# Tuning a nanobody against a Bradyrhizobium excisionase-family protein

The starting design was a 124-residue nanobody, modelled against a DNA binding domain-containing protein of the excisionase family from Bradyrhizobium. Its CDR3 lay along a target loop and strand, while CDR1 and CDR2 faced an acidic helix.

Target sequence, possibly a single domain: MADNDNNKQRRLVEFKDGCRYGKFGKTKAYELIAQERIRAYKMGGKTLIDLDSIDEYHASLPRVESRAML

Starting nanobody: QVQLQESGGGLVQAGDSLRLSCAASGRTRSINNMGWFRQAPGKEREFVAGIRLLRGTTHYADFVKGRFTISRDNVKNTVYLQMNSLKPEDTAVYYCAASRSAFNLDSEKRVSYWGQGTQVTVSS

Here is the predicted structure of the unmutated complex.
């Protein structure tokens, strides 16, 4: 466990770890980044993803409905 | 898909306070940020204040200087702008804005939905 305390700064992980945390593949991750639905940053050629933004994305997901919509 | 309804505008005297409200309805689950912009006569619309809805984190334009406070009530899907120590230069149409972007709402480029605006007039 490299860092248990992140109240002082962003929770940034490498792209692959962000995909694992977010339960989405690379193609979906790039789509979410392009749409600004998750926050991503460049660091020395690497793409880092803010885990808080993934939590925000998950919070926006629709619930599975008991009936079809429309 | 998302409708924003402002209320609370009006005519007040310099030094007075006023509270604006903005109620969101429709498909609000995808809205990450809400906030306020304003447009004075003959000027471009400018950012005033924003709030990230999930965590409640706030951010303000420099001209606010602690006079305005944005807040939220997630149960009502409503954000508020408490405006204190109003000056004549605060006279403007105030617009509620909502954003699907995960980045802070601080420019019109990130606005997904606009309200119709509410007039605030501050007389000297």
């Amino acid at each position: 466990m490299a860092d248990n305390d992140n109240n002082k700064q962003r929770r940034l992980v490498e792209f692959k770890d962000g995909c694992r945390y977010g339960k989405f593949g690379k193609t979906k991750a790039y789509e979410l980044i392009a749409q600004e639905r998750i926050r991503a940053y460049k660091m020395g050629g690497k793409t880092l993803i803010d885990l808080d933004s993934i939590d925000e994305y998950h919070a926006s997901l629709p619930r599975v409905e008991s009936r079809a919509m429309l | 898909q998302v409708q924003l309804q402002e209320s609370g505008g009006g005519l007040v005297q310099a030094g007075d306070s006023l509270r604006l409200s903005c109620a969101a309805s429709g498909r609000t689950r995808s809205i990450n940020n809400m906030g306020w912009f304003r447009q004075a006569p003959g000027k471009e619309r400018e950012f005033v204040a924003g709030i990230r809805l999930l965590r409640g984190t706030t951010h303000y334009a420099d001209f606010v200087k602690g006079r305005f406070t944005i807040s939220r009530d997630n149960v009502k899907n409503t954000v508020y702008l408490q405006m204190n120590s109003l000056k004549p230069e605060d006279t403007a149409v105030y617009y509620c804005a909502a954003s699907r972007s995960a980045f802070n709402l601080d420019s019109e480029k990130r606005v997904s939905y606009w309200g119709q605006g509410t007039q605030v007039t501050v007389s000297s």

Numbering is sequential along each chain and follows no antibody scheme. All structures and binding outcomes here were computed, and none was measured.

In CDR3, Ala102 made backbone hydrogen bonds with target Glu36 and Arg39, and Ser101 and Arg110 also engaged Glu36. In CDR2, Arg52 formed a salt bridge with target Glu56, and Arg55 did so with target Asp52, Asp55 and Glu56. Each variant was built on the running best and compared with it.

## The target's strand and helix

Phe103Tyr in CDR3 was evaluated for its effect on binding, and the prediction was favorable. Phenylalanine had rested against target Glu36, Arg39 and Tyr41. Tyrosine kept that packing and added a hydrogen bond to the backbone of target Ala40, so its hydroxyl probably anchored the ring at the strand's edge. This variant became the running best.

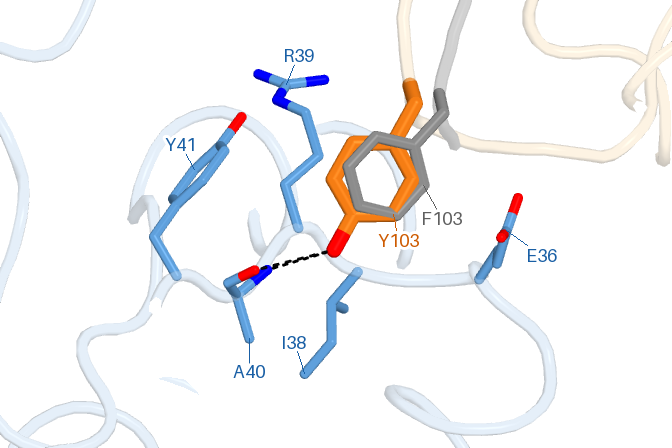
Phe103Tyr beside target Glu36, Arg39, Ala40 and Tyr41, with the old side chain gray, the new one orange and target residues blue. Dashes in these pictures mark polar contacts in a single prediction; the text goes by what most predictions agree on, which may be fewer bonds.

What Asn32Ile in CDR1 produced was tighter predicted binding. Asparagine had no consistent partner, whereas isoleucine leaned on target Glu56, and binder Leu54 and Arg55 now packed against target Asp55. Even glutamate has a nonpolar stem, which plausibly suited the branched hydrocarbon. The substitution was carried forward.

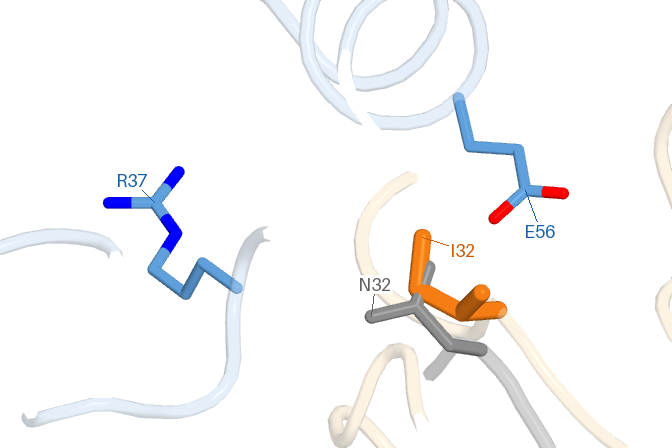
Asn32Ile with target Arg37 and Glu56.

## Around target Glu56 and Glu36

Predicted binding, given Arg52Tyr in CDR2 and Arg110Lys in CDR3, dropped sharply. Binder Arg52 had lain against target Arg39, despite their like charges, and formed a salt bridge with target Glu56. Tyrosine only grazed both, while Lys110 kept the bridge to target Glu36. That made position 52 the likelier culprit, though the pair was not separated. Neither was kept.

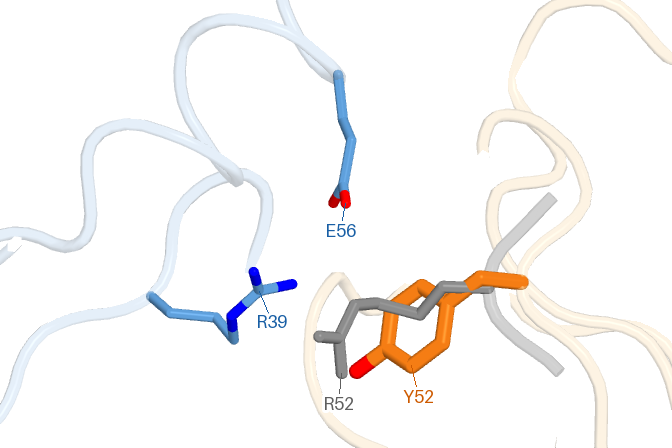
Arg52Tyr with target Arg39 and Glu56.

Had the binder taken on Ser101Ala, the expected result would have been essentially unchanged binding. Serine's hydrogen bond to target Glu36 gave way to a glancing contact, suggesting that the bond was worth little. The running best retained serine.

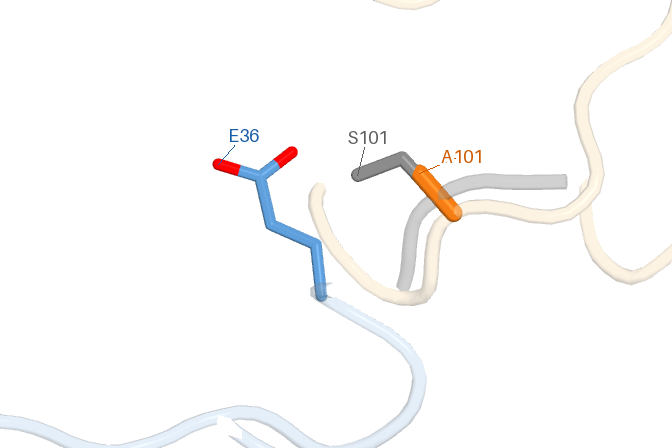
Ser101Ala next to target Glu36.

Arg52His was assessed alone, and the computed call was unfavorable. Histidine hydrogen-bonded to target Glu56 and packed against it, but lost the salt bridge and the contact with target Arg39. Binder Ile32, Leu54 and Arg55 also lost packing on the helix. A shorter, mostly neutral ring was apparently a poor replacement, and it was dropped.

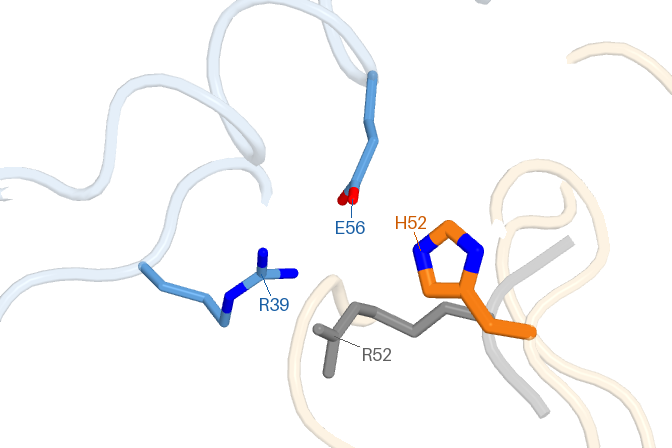
Arg52His with target Arg39 and Glu56.

What Arg52Lys yielded was weaker modelled binding. Lysine stayed near the positive charge of target Arg39 without packing against it or bridging to target Glu56. Charge alone therefore seemed insufficient: arginine's flat guanidinium can lie against another arginine while pairing with a carboxylate. Arg52 stayed.

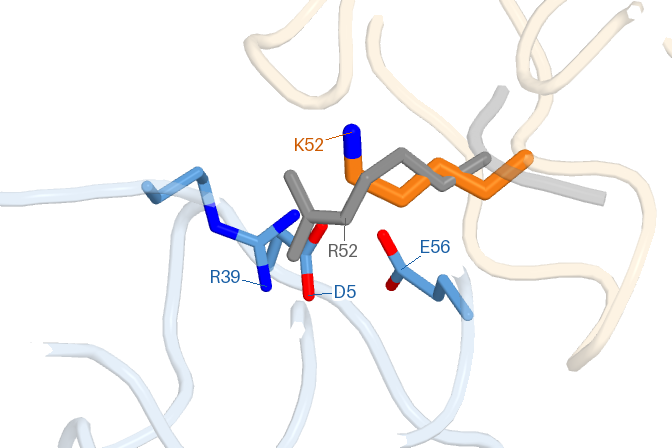
Arg52Lys with target Asp5, Arg39 and Glu56.

With Asn33Ser in CDR1 and Ser101Lys in CDR3, predicted binding rose. Position 33 had no stable target contact before or after, while Lys101 traded serine's hydrogen bond for packing against target Glu36. A long, positive side chain could suit that acidic residue, but Ser33 might equally have helped by shaping its own loop. Both entered the running best, with the credit unresolved.

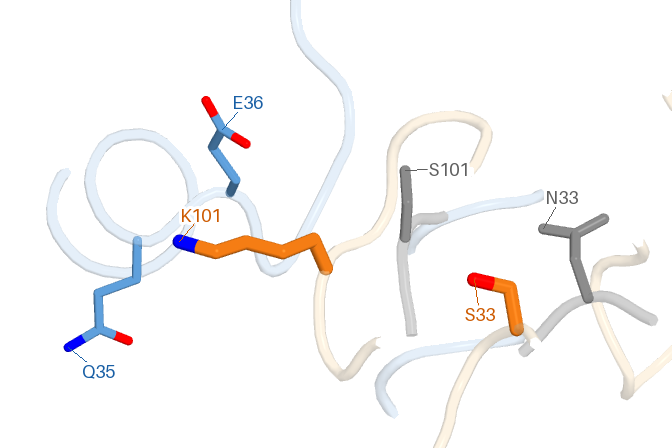
Ser101Lys and Asn33Ser with target Gln35 and Glu36.

## The rim of the interface

Adopting Ser30Ala in CDR1 and Gly56Ala in CDR2 would have left expected binding about the same. Position 30 skimmed target Ser60 either way, and binder Ala56 just reached target Asp3. Binder Arg52 and Thr57 picked up contacts with target Asp5, near the N terminus, to no evident net benefit. The pair was left behind.

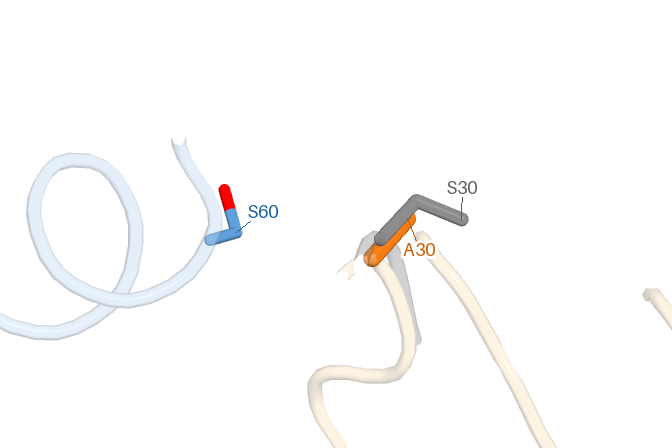
Ser30Ala beside target Ser60.

## CDR3 at the strand's edge

Tyr103His was evaluated next, and the prediction was strongly unfavorable. Histidine still packed on target Glu36 and Arg39 but lost Tyr41 and the hydrogen bond to Ala40, presumably for lack of reach. A new salt bridge from binder Lys101 to target Glu36 did not rescue it, and tyrosine stayed.

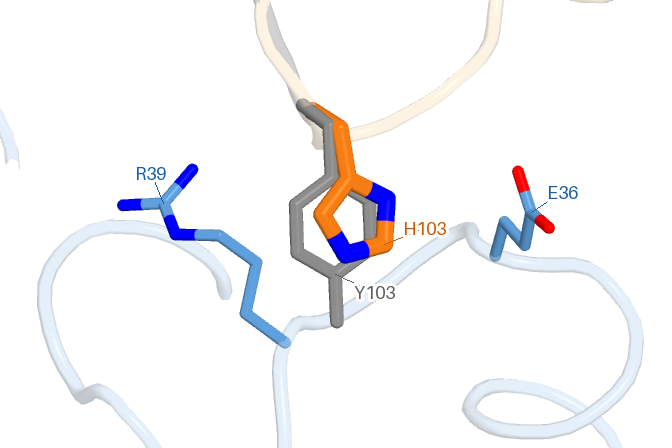
Tyr103His with target Glu36 and Arg39, the old binder laid onto the new pose.

What Tyr103Leu produced was much weaker predicted binding. The complex could not be modelled with confidence, so no new contacts could be trusted. Leucine lacks both the ring and the hydroxyl that had engaged the strand, and it was not retained.

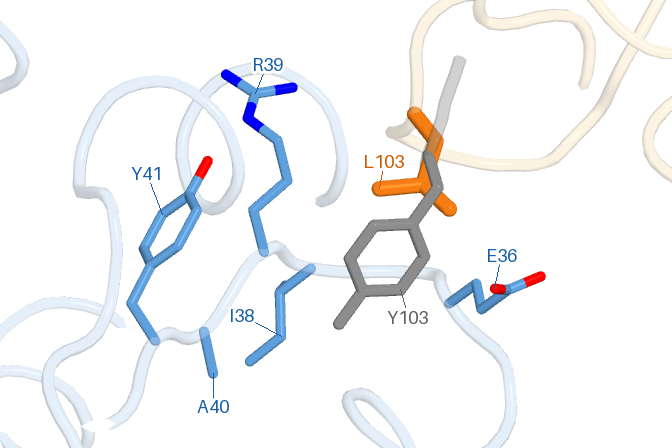
Tyr103Leu with target Glu36, Arg39, Ala40 and Tyr41.

Modelled binding, given Arg52Lys and Tyr103Asn, fell steeply. Binder Lys52 did bridge to target Glu56 this time, though it again failed to pack on target Arg39. The short Asn103 merely brushed target Glu36 and Arg39. Since Arg52Lys alone had cost less, losing tyrosine probably deepened the fall. Both were discarded.

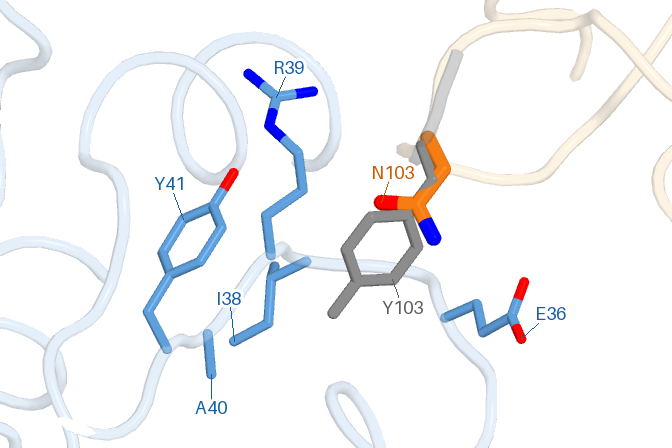
Tyr103Asn with target Glu36, Arg39, Ala40 and Tyr41.

Had the binder taken on Gly56Glu and Tyr103Gln, the predicted result would have been a loss of binding. The pose shifted, with Gln103 packing only on target Glu36 and the new CDR2 glutamate hardly reaching target Asn4. The contacts did not explain why this cost less than the preceding changes at 103. The running best was unchanged.

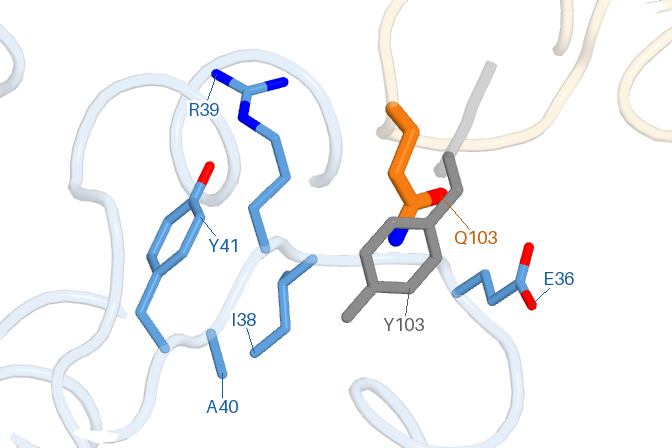
Tyr103Gln with target Glu36, Arg39, Ala40 and Tyr41.

## CDR2 and the helix aspartates

Arg55Lys in the binder was assessed, and the computed verdict was unfavorable. Arginine had formed salt bridges with target Asp52 and Asp55, about a helical turn apart, whereas lysine held only Asp52. The broader guanidinium was probably better at spanning both carboxylates, and arginine remained.

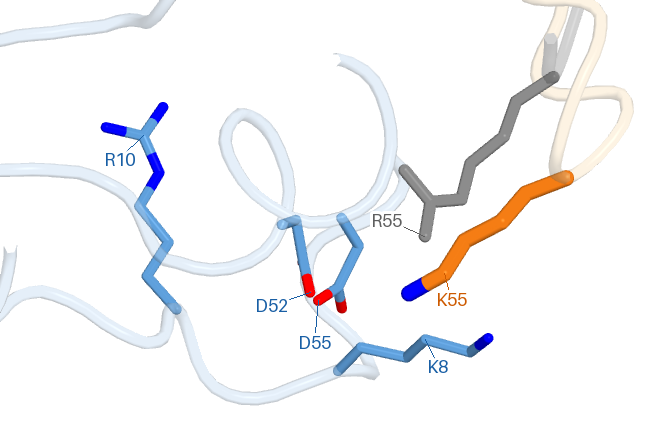
Binder Arg55Lys with target Lys8, Arg10, Asp52 and Asp55.

## CDR3 along the loop and strand

What Ser30Gly and Ala102Val produced together was far weaker predicted binding. Gly30 remained marginal to target Ser60. Val102 kept alanine's backbone hydrogen bonds and its packing on target Arg37 and Ile38, and added packing on target Arg39 and Ser53. Meanwhile, binder Arg52 and Arg55 lost some packing. Valine may have crowded a snug site, although glycine could also have loosened CDR1. Neither went forward.

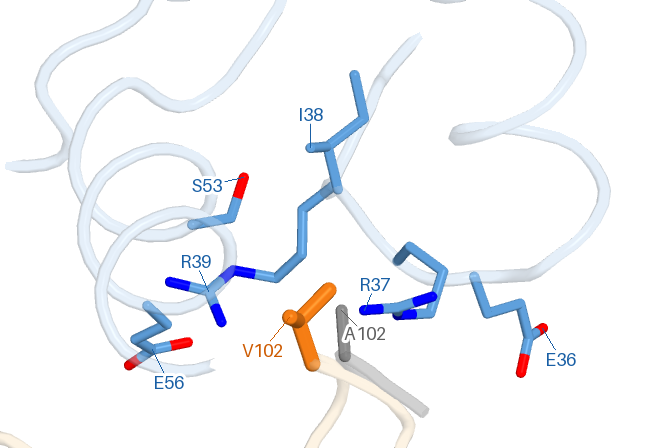
Ala102Val among target Glu36, Arg37, Ile38, Arg39, Ser53 and Glu56.

Predicted binding, given the reversion Tyr103Phe, dropped heavily. Removing only the hydroxyl cost the hydrogen bond to target Ala40 and, unlike in the starting design, the packing on target Tyr41. Binder Arg52 also slipped off target Arg39. This was the cleanest evidence that the hydroxyl helped seat the interface, and tyrosine stayed.

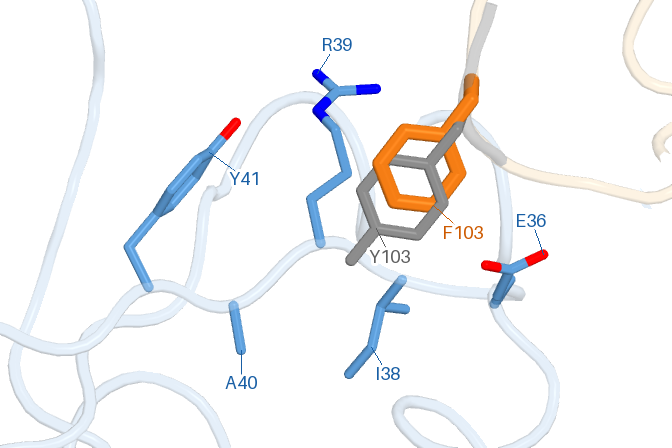
Tyr103Phe with target Glu36, Arg39, Ala40 and Tyr41.

Taking on Tyr103Met and Asn104Leu would have meant a large predicted loss of binding. Methionine packed on target Glu36 and Arg39 but missed Ala40 and Tyr41, and position 104 had no lasting contact in either form. Flexible hydrophobic bulk seemed no substitute for tyrosine, and the pair was set aside.

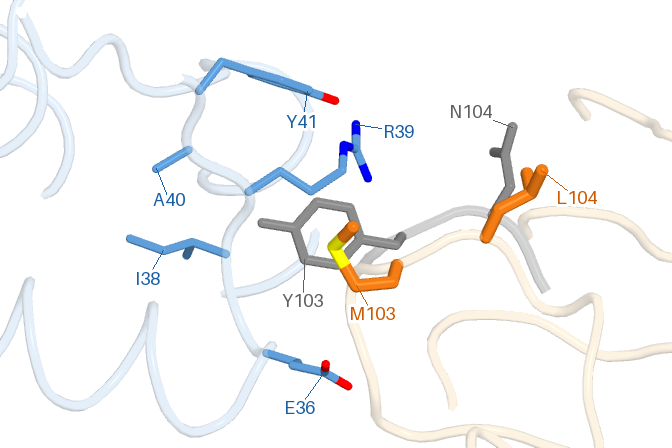
Tyr103Met and Asn104Leu with target Glu36, Arg39, Ala40 and Tyr41.

Lys101Ser with Tyr103Gly was evaluated, and the modelled call was strongly unfavorable. Ser101 regained its hydrogen bond to target Glu36, but glycine had no side chain to lay on the strand, and the pose moved. Serine had been tolerated earlier, so the missing ring was the likelier cause. Neither substitution was kept.

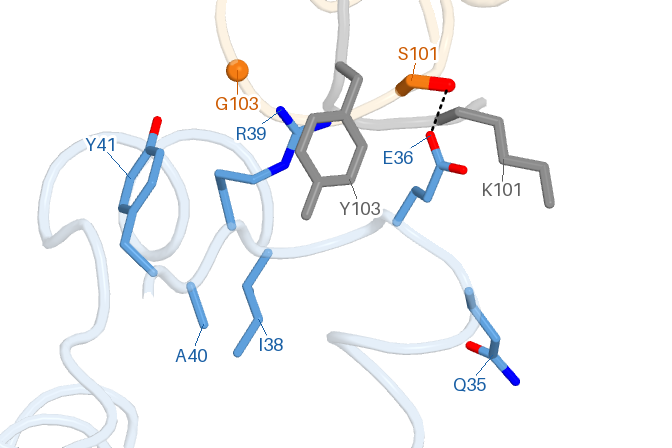
Tyr103Gly and Lys101Ser with target Gln35, Glu36, Arg39, Ala40 and Tyr41.

What Leu54Tyr in CDR2 and Tyr103Phe gave was much weaker expected binding. Tyr54 kept leucine's packing on target Asp55 and Glu56 and extended to Ala59, while Phe103 again lost target Ala40 and Tyr41. Tyr103Phe alone had also fared badly, so Tyr54 offered no rescue and its own effect stayed unclear. The running best stood.

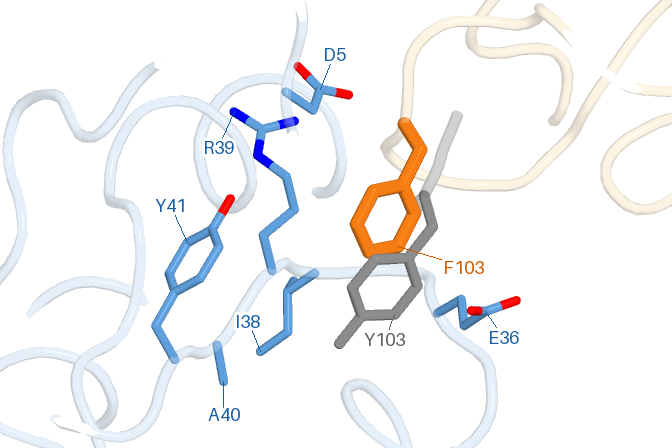
Tyr103Phe with target Asp5, Glu36, Arg39, Ala40 and Tyr41.

## What the target wants from a binder

The best design overall carried Asn32Ile, Asn33Ser, Ser101Lys and Phe103Tyr. It had a confidently modelled interface and far better predicted binding than the start.

Final nanobody: QVQLQESGGGLVQAGDSLRLSCAASGRTRSIISMGWFRQAPGKEREFVAGIRLLRGTTHYADFVKGRFTISRDNVKNTVYLQMNSLKPEDTAVYYCAASRKAYNLDSEKRVSYWGQGTQVTVSS

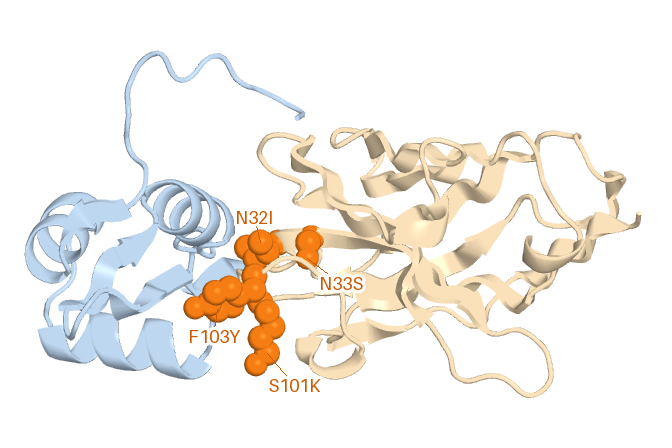
The whole final complex, with the target pale blue, the binder pale orange and side chains that differ from the start as orange spheres.

Above all, the predictions favored tyrosine at binder position 103, packed on target Glu36, Arg39 and Tyr41 and hydrogen-bonded to the Ala40 backbone. On the helix, they favored arginine at binder 52 for target Glu56, arginine at binder 55 for target Asp52 and Asp55, and hydrophobic Ile32 against target Glu56. Lys101 and Ser33 were favored as a pair. The best design also retained Leu54 on the helix, Arg110 paired with target Glu36, and a small Ala102 bonded to the target backbone, though none was varied alone.

The predictions argued against replacing Tyr103, against swapping binder Arg52 or Arg55 even for lysine and, more tentatively, against extra bulk at 102. Added contacts at the rim did not by themselves improve predicted binding.